The target was a phosphoesterase from Bacteria candidate phyla.

Target sequence: MKIGLISDTHDNLEACQKACEAFFDEDVKIVLHAGDFVAPFIVPVFAKARLKLIAVYGNNDGEKIYLKERFEEAGFELHSGPYELKIGERSICMMHEPRCLESLIKAGTYDLILYGHTHKVDIYEEGTLVINPGEACGYLTGKPTCAVVELDDMSGRIVEL

Starting minibinder sequence: SSERERARRRARLDRIIELAKELLERIAELIKKSSGELKERLIFLYKMVKNFIKYYDEKGEEMIASERGVRDYELMLRYMISKFDDLKEEHESQ

The predicted pose of the binder on its target:
Amino acid sequence: MKIGLISDTHDNLEACQKACEAFFDEDVKIVLHAGDFVAPFIVPVFAKARLKLIAVYGNNDGEKIYLKERFEEAGFELHSGPYELKIGERSICMMHEPRCLESLIKAGTYDLILYGHTHKVDIYEEGTLVINPGEACGYLTGKPTCAVVELDDMSGRIVEL
Amino acid sequence: SSERERARRRARLDRIIELAKELLERIAELIKKSSGELKERLIFLYKMVKNFIKYYDEKGEEMIASERGVRDYELMLRYMISKFDDLKEEHESQ
Repeated sequence: MKIGLISDTHDNLEACQKACEAFFDEDVKIVLHAGDFVAPFIVPVFAKARLKLIAVYGNNDGEKIYLKERFEEAGFELHSGPYELKIGERSICMMHEPRCLESLIKAGTYDLILYGHTHKVDIYEEGTLVINPGEACGYLTGKPTCAVVELDDMSGRIVEL
Repeated sequence: SSERERARRRARLDRIIELAKELLERIAELIKKSSGELKERLIFLYKMVKNFIKYYDEKGEEMIASERGVRDYELMLRYMISKFDDLKEEHESQ
């Protein structure tokens, strides 16, 4: 089963639409968003693509009640980070700002740690797969990205948008 | 009527975009006077505002189909103005 990872979309709807196309091509059904959407523009884009979003707030997501209402109307989830979840047999922790990464890795609690905030792609494995999918918006780096993870073997890769 | 409500939403969205275009010019002027990390953050904001305007040109009719579409644009404009005001104040305190 493959899942999608995306972060720091910052209202770039063209990039979000390209991400949805990439996720469709990979047969992804669930997408984890590590935060910083600002407005809920992303909601109808992902709903039209028939992808389920599970997200955490970023540091720029100030309209928390409104954002949560809009996510829930679409059948999506929006949580305060760090947020723990299971998909299949895999244990996942998602957050916006990377806090206590070294300690979380040492604890060995999760199969996947997802974070955002830095706008920089980061992907490595130390008993736990750690991914920052980069910035979907591309405003800082000029390279809009997302990621796909195969939960069967915990392999991940970065997708350029 | 729903036609009248759609026309009102279009007028509001047009005004939001007009304000965003004014903000874009103000950001560009401040970029010329800025350096370092502050300049990088202003350029980031500039690109965000520019894309916001571009999306209206491409999807504006969809956004005025509902009050929620216009509300989302209002939220984003307020956010971008607030970020600019913070960066401008930081610039002036240097």

Nothing was measured experimentally; all structures and effects on binding are computational predictions.

## Mutant 1: positions 44 and 79

With methionine in place of Phe44 and tryptophan in place of Tyr79, the binder scored below the starting design. Phe44, in helix 2, had lain against the target's His10, His119, Cys137, Tyr139 and Leu140, whereas methionine reached only Tyr139 and Leu140. In helix 3, tryptophan stayed against target Val38 and Asn60 but lacked the tyrosine's hydrogen bond to Asn60. A flexible chain may have filled the site at 44 less well than a flat ring, although the two effects were not separated. The starting design remained the running best.

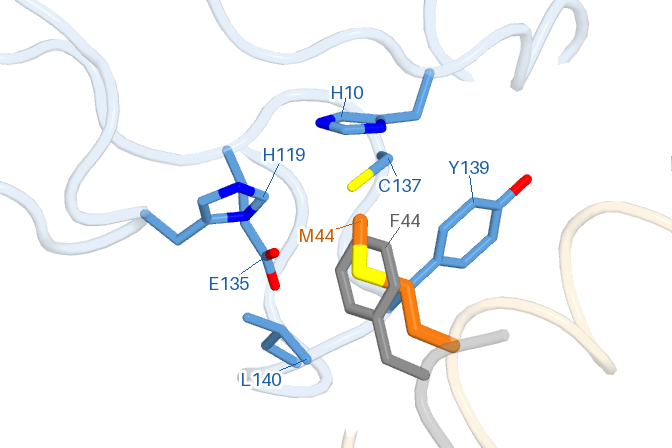
Methionine (orange) in place of binder Phe44 (gray), with target His10, His119, Glu135, Cys137, Tyr139 and Leu140 in blue. These views use one predicted model apiece and draw its polar contacts as dashes; the text counts only contacts that most of the models share.

## Mutant 2: positions 71 and 73

Leucine in place of Arg71 and glutamate in place of Tyr73, both in helix 3, were predicted to impair binding severely. Arg71 had rested on target Tyr66, and Tyr73 on target Phe41. The mutant could not be placed reliably on the target, so its contacts were unknown. A carboxylate would plausibly be a poor neighbor for the nonpolar Phe41 ring, but the loss of arginine could also have contributed. Neither mutation was kept.

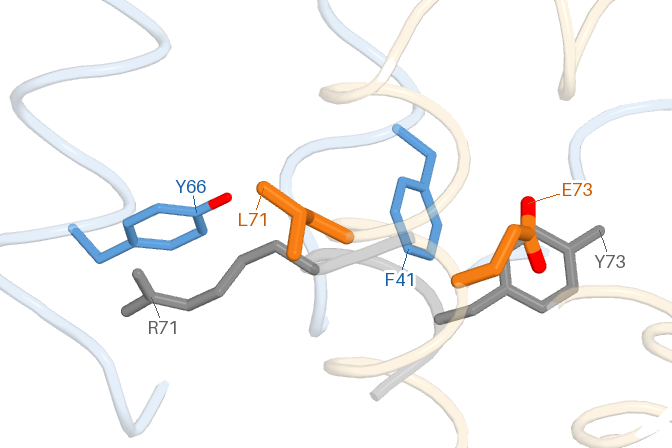
Glutamate in place of binder Tyr73 and leucine in place of Arg71, with target Phe41 and Tyr66.

## Mutant 3: position 79

Histidine in place of Tyr79 was predicted to improve binding, and this mutant became the running best. The smaller ring still met target Val38 and Asn60, although the hydrogen bond to Asn60 disappeared. That bond was evidently dispensable, and a compact, polar ring may have suited this partly polar patch better than a bulky one.

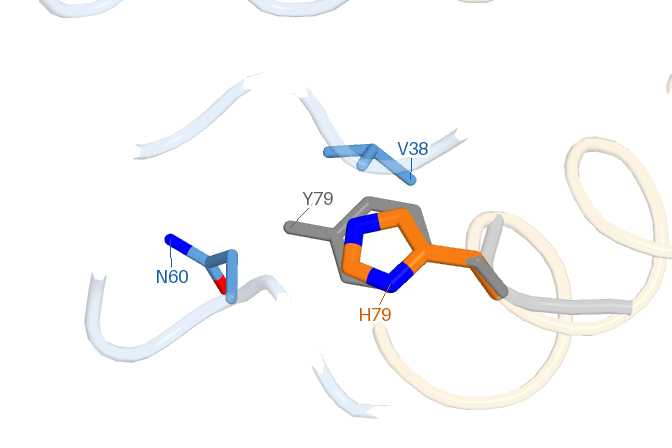
Histidine in place of binder Tyr79, beside target Val38 and Asn60.

## Mutant 4: position 82

Arginine in place of Ser82 left predicted binding essentially unchanged and was not retained. Neither side chain made a lasting contact with the target from this part of helix 3, so the added length and charge apparently found no partner.

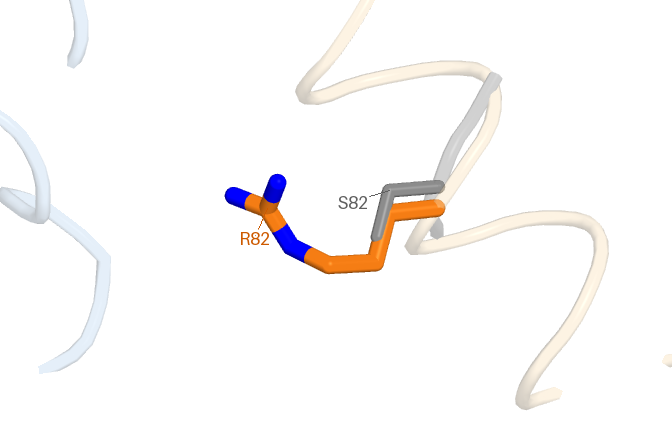
Arginine in place of binder Ser82, with no target residue near enough to be shown.

## Mutant 5: positions 76 and 83

A mutant carrying isoleucine in place of Met76 and tryptophan in place of Lys83, both in helix 3, underperformed in silico and was set aside. Isoleucine kept the methionine's contacts with target Asp11 and Phe41 and exchanged Val38 for Ala39. Lys83 had donated a hydrogen bond to target Asn60, while tryptophan only grazed target His10. Elsewhere, binder Met63 gained contact with target Phe41. A bulky ring with little to rest on was a possible liability, but neither mutation was tested alone.

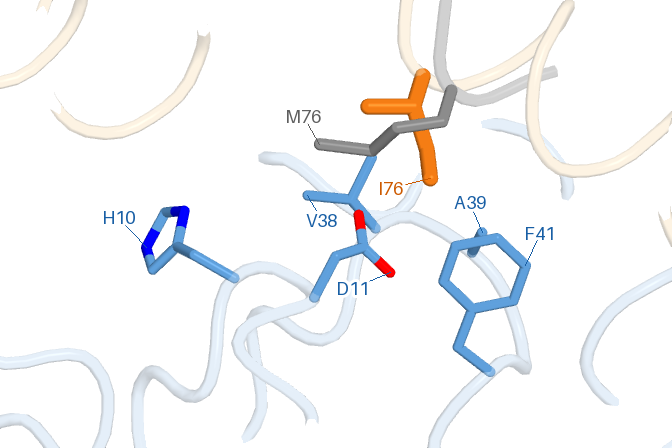
Isoleucine in place of binder Met76, among target His10, Asp11, Val38, Ala39 and Phe41.

## Mutant 6: positions 8, 52 and 59

The combination of isoleucine in place of Arg8, leucine in place of Phe52 and asparagine in place of Lys59 was computed to be strongly unfavorable. Position 8, in helix 1, had no stable target contact in either form. In helix 2, Leu52 reached target Phe41, which phenylalanine had not, and Asn59 lost the lysine's faint contact with target Gln17. Binder Glu62 gained a salt bridge to target Lys48, while binder Leu75 lost contact with target Val38.

These shifts did not explain so large a decline. One possibility was that Phe52 supported the binder's own helical packing. All three mutations were discarded.

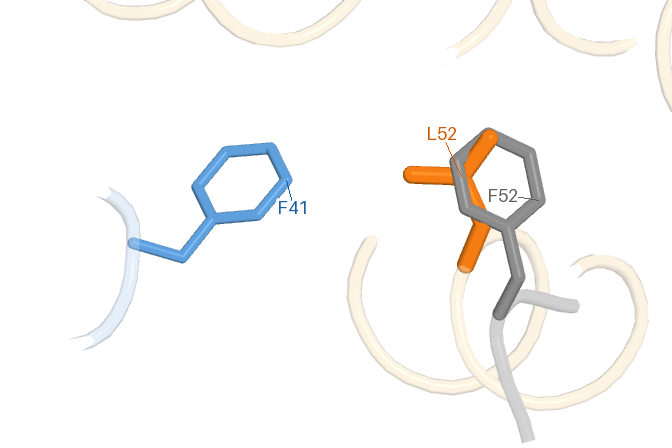
Leucine in place of binder Phe52, with target Phe41.

## Mutant 7: positions 55, 71 and 76

With phenylalanine in place of Tyr55, asparagine in place of Arg71 and glutamine in place of Met76, the design scored far below the running best. In helix 2, Phe55 kept contact with target Leu13 and added Phe41, but lost the tyrosine's hydrogen bonds to the backbone of target Leu13 and Glu14. The short Asn71 no longer reached target Tyr66. Gln76 formed a hydrogen bond to target Asp11 and touched Ala39, but gave up Val38 and Phe41. Binder Leu75 also lost target Val38 and Ala39.

The new hydrogen bond probably could not offset the thinner nonpolar packing along helix 3, though no single mutation could be blamed. None was carried forward.

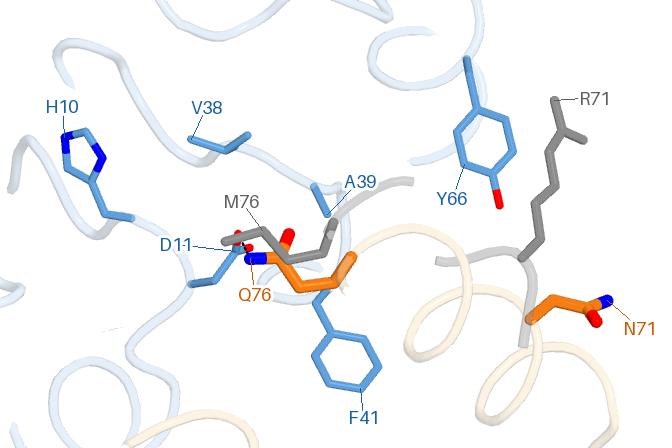
Glutamine in place of binder Met76 and asparagine in place of Arg71, with target residues including Asp11, Val38, Ala39, Phe41 and Tyr66.

## Mutant 8: position 59

Arginine in place of Lys59 was computed to be roughly neutral. The lysine had only brushed target Gln17, and arginine preserved the positive charge without forming a persistent contact. Little seemed to be at stake at this edge of the interface, and the running best stood.

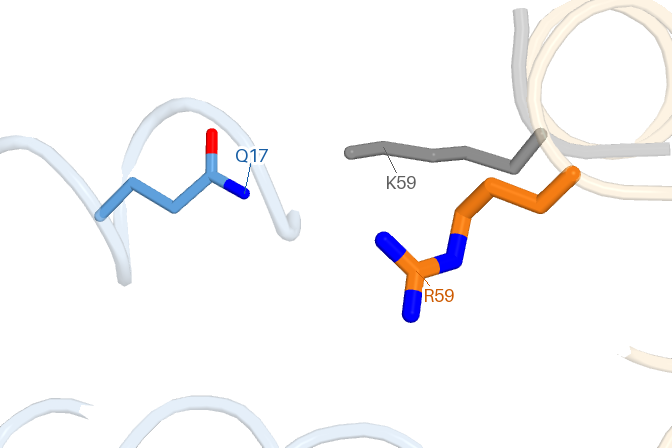
Arginine in place of binder Lys59, with target Gln17.

## Mutant 9: positions 76 and 83

Leucine in place of Met76, together with histidine in place of Lys83, scored about level with the running best. Leucine reproduced the methionine's contacts with target Asp11, Val38 and Phe41, as suited a nonpolar side chain of similar size. Histidine lost the lysine's hydrogen bond to target Asn60 and found no other partner. Unless the two effects cancelled, that bond contributed little, so its loss alone was unlikely to explain mutant 5. The pair was not adopted.

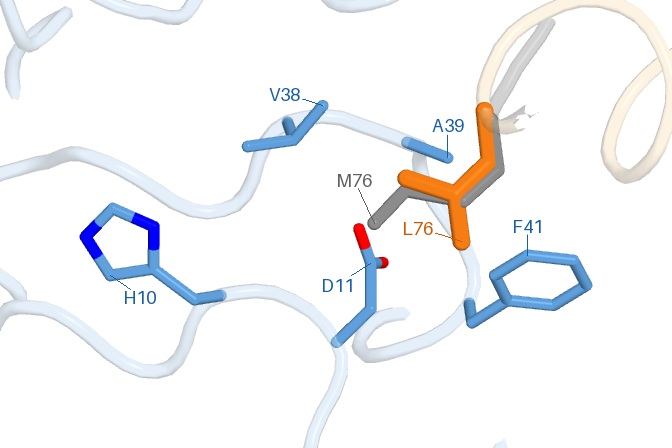
Leucine in place of binder Met76, among target His10, Asp11, Val38, Ala39 and Phe41.

## Mutant 10: position 59

Leucine in place of Lys59 made no appreciable difference in silico. A marginal contact with target Gln17 gave way to an equally marginal one with target Leu13, and binder Glu62 gained a salt bridge to target Lys48. Position 59 thus appeared to tolerate both charged and nonpolar side chains. The running best kept its lysine.

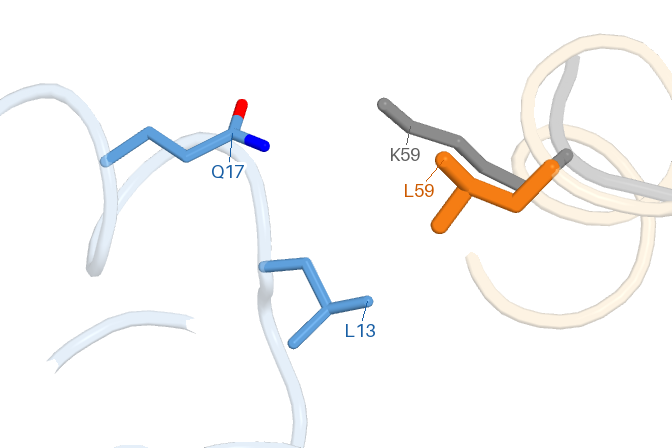
Leucine in place of binder Lys59, with target Leu13 and Gln17.

## Mutant 11: positions 55, 69 and 76

Bearing leucine in place of Tyr55, proline in place of Gly69 and isoleucine in place of Met76, this mutant outperformed the running best in silico and replaced it. Leu55 gave up the hydrogen bonds to the target backbone but lay against target Phe41 as well as Leu13. Ile76 again contacted target Asp11, Ala39 and Phe41, leaving Val38. Neither glycine nor proline at 69 engaged the target steadily.

Proline may have stiffened the early part of helix 3, and added nonpolar contact around Phe41 may have helped, but the gain could be assigned only to the set. Ile76 had now appeared in both a favorable and an unfavorable mutant, which suggested that the accompanying mutations mattered.

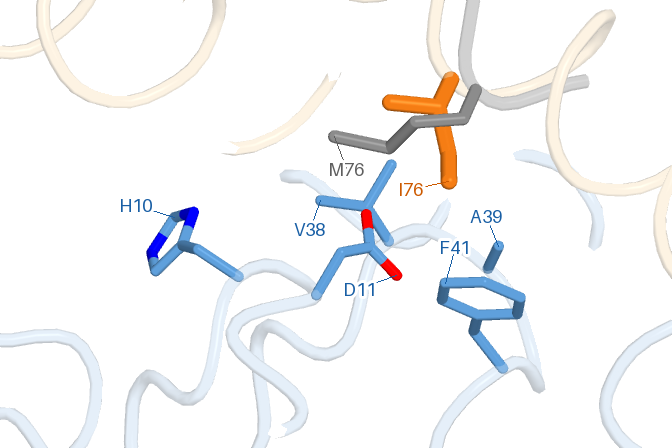
Isoleucine in place of binder Met76, with target His10, Asp11, Val38, Ala39 and Phe41.

## Mutant 12: positions 29 and 55

Arginine in place of Glu29 and tyrosine in place of Leu55 were together expected to help binding, and both entered the running best. The restored tyrosine touched target Leu13 and Phe41, as leucine had, without regaining its earlier hydrogen bonds. Position 29, in helix 1, had no regular target partner before or after the charge reversal.

The contacts therefore left the gain unexplained. An aromatic ring might have fitted Phe41 better, or arginine might have altered the binder's own electrostatics. Either way, Leu55 was not needed to preserve the preceding advance.

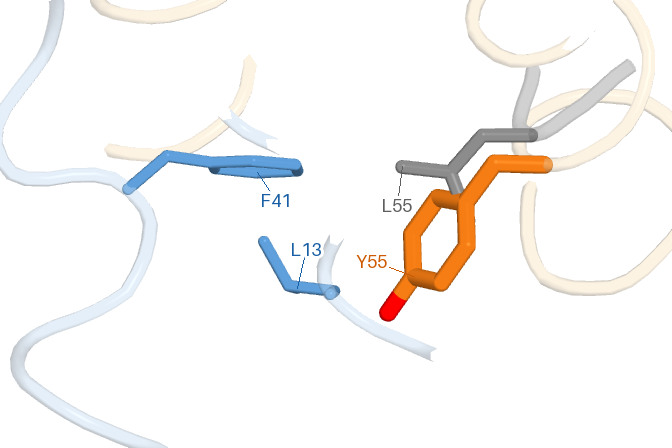
Tyrosine in place of binder Leu55, beside target Leu13 and Phe41.

## Mutant 13: positions 68 and 75

Glutamate in place of Arg68 and valine in place of Leu75, both in helix 3, were computed to be favorable and were carried forward. Arg68 had formed a salt bridge with target Glu73, but had also held its positive charge close to target Arg70. Glutamate gave up that bridge and stayed against Arg70, now with a complementary charge. Valine retained the leucine's contacts with target Ala39, Glu63 and Tyr66 but fell short of Val38. Relief of charge repulsion was a plausible source of the gain, although a better fit of the smaller valine could not be excluded.

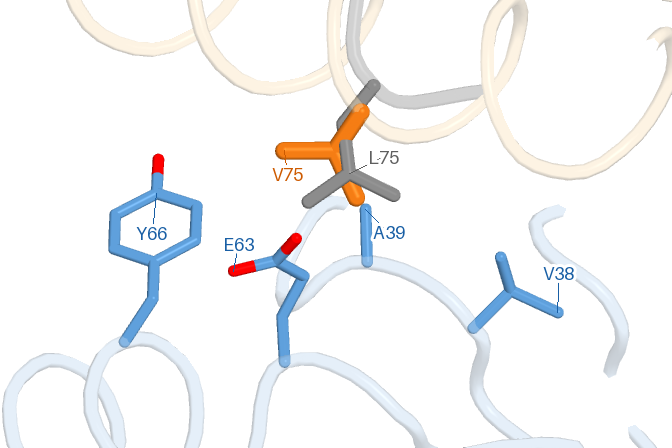
Valine in place of binder Leu75, with target Val38, Ala39, Glu63 and Tyr66.

## Mutant 14: position 2

With leucine in place of Ser2, predicted binding stayed about the same. This position lay in a loop at the binder's amino terminus, where neither residue held a contact with the target. Serine was retained.

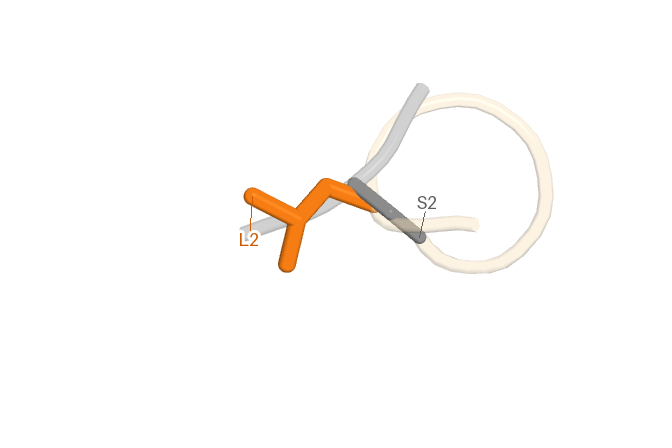
Leucine in place of binder Ser2, with no target residue close enough to be shown.

## Mutant 15: positions 16 and 64

Alanine in place of Ile16 and lysine in place of Ile64 were expected neither to help nor to hurt appreciably. These positions, in helices 1 and 2 respectively, lacked stable target contacts before and after. Binder Glu68 gained a salt bridge to target Arg70 but also approached the like charge of target Glu73, changes that may have offset each other. The running best was unchanged.

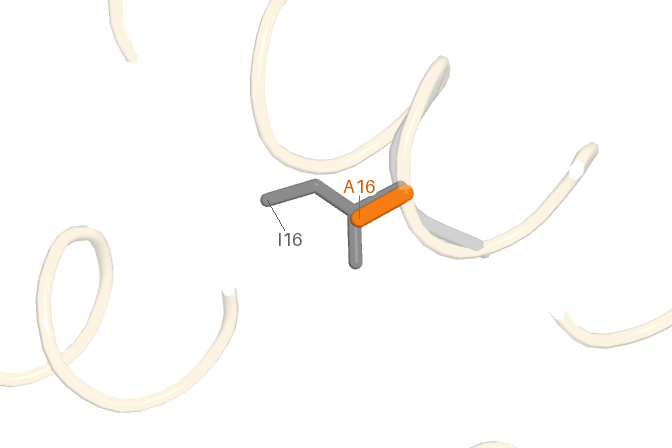
Alanine in place of binder Ile16, with no target residue near enough to appear.

## The overall best design

Mutant 13 was the best design overall, scoring far above the start with a confidently predicted interface. It carried arginine in place of Glu29, glutamate in place of Arg68, proline in place of Gly69, valine in place of Leu75, isoleucine in place of Met76 and histidine in place of Tyr79. Its model also showed binder Glu40 against target Leu140 and a salt bridge from binder Arg78 to target Glu63.

Final sequence: SSERERARRRARLDRIIELAKELLERIARLIKKSSGELKERLIFLYKMVKNFIKYYDEKGEEMIASEEPVRDYEVILRHMISKFDDLKEEHESQ

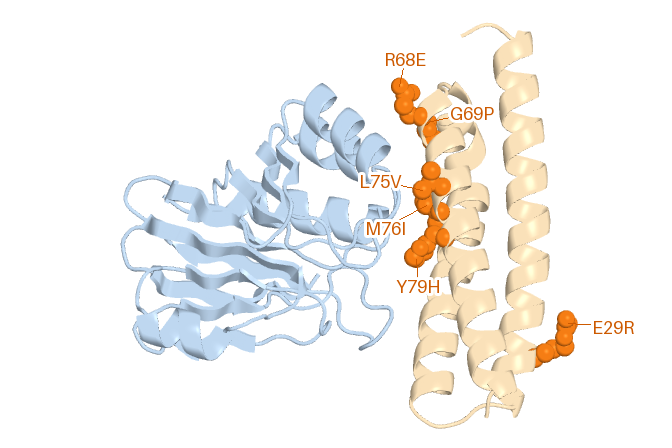
The whole final complex, with the target in pale blue, the binder in pale orange and side chains that differ from the start as orange spheres.

## What the target wants from a binder

The predictions favored an interface carried by helices 2 and 3. On helix 2, the best design kept aromatic Phe44 against target His10, His119, Cys137, Tyr139 and Leu140. Binder Lys47, Met48 and Asn51, which were never varied, supplied packing and hydrogen bonds around target Tyr139. Position 55 suited a large side chain spanning target Leu13 and Phe41, with tyrosine in the best combination.

On helix 3, the predictions favored aliphatic residues at 75 and 76 over the target's Ala39 region, a compact histidine at 79 beside target Val38 and Asn60, and, within combined mutations, glutamate at 68 near target Arg70 and proline at 69. Binder Arg71 and Tyr73 covered target Tyr66 and Phe41, while the unvaried Asp72 bonded to target Tyr66 and Arg70.

The predictions argued against replacing the rings at binder positions 44, 52 and 73, shortening Arg71, making 76 polar or placing tryptophan at 79 or 83, although each warning came from a mutant with several mutations. The single mutations tried at 2, 59 and 82 offered no computed benefit.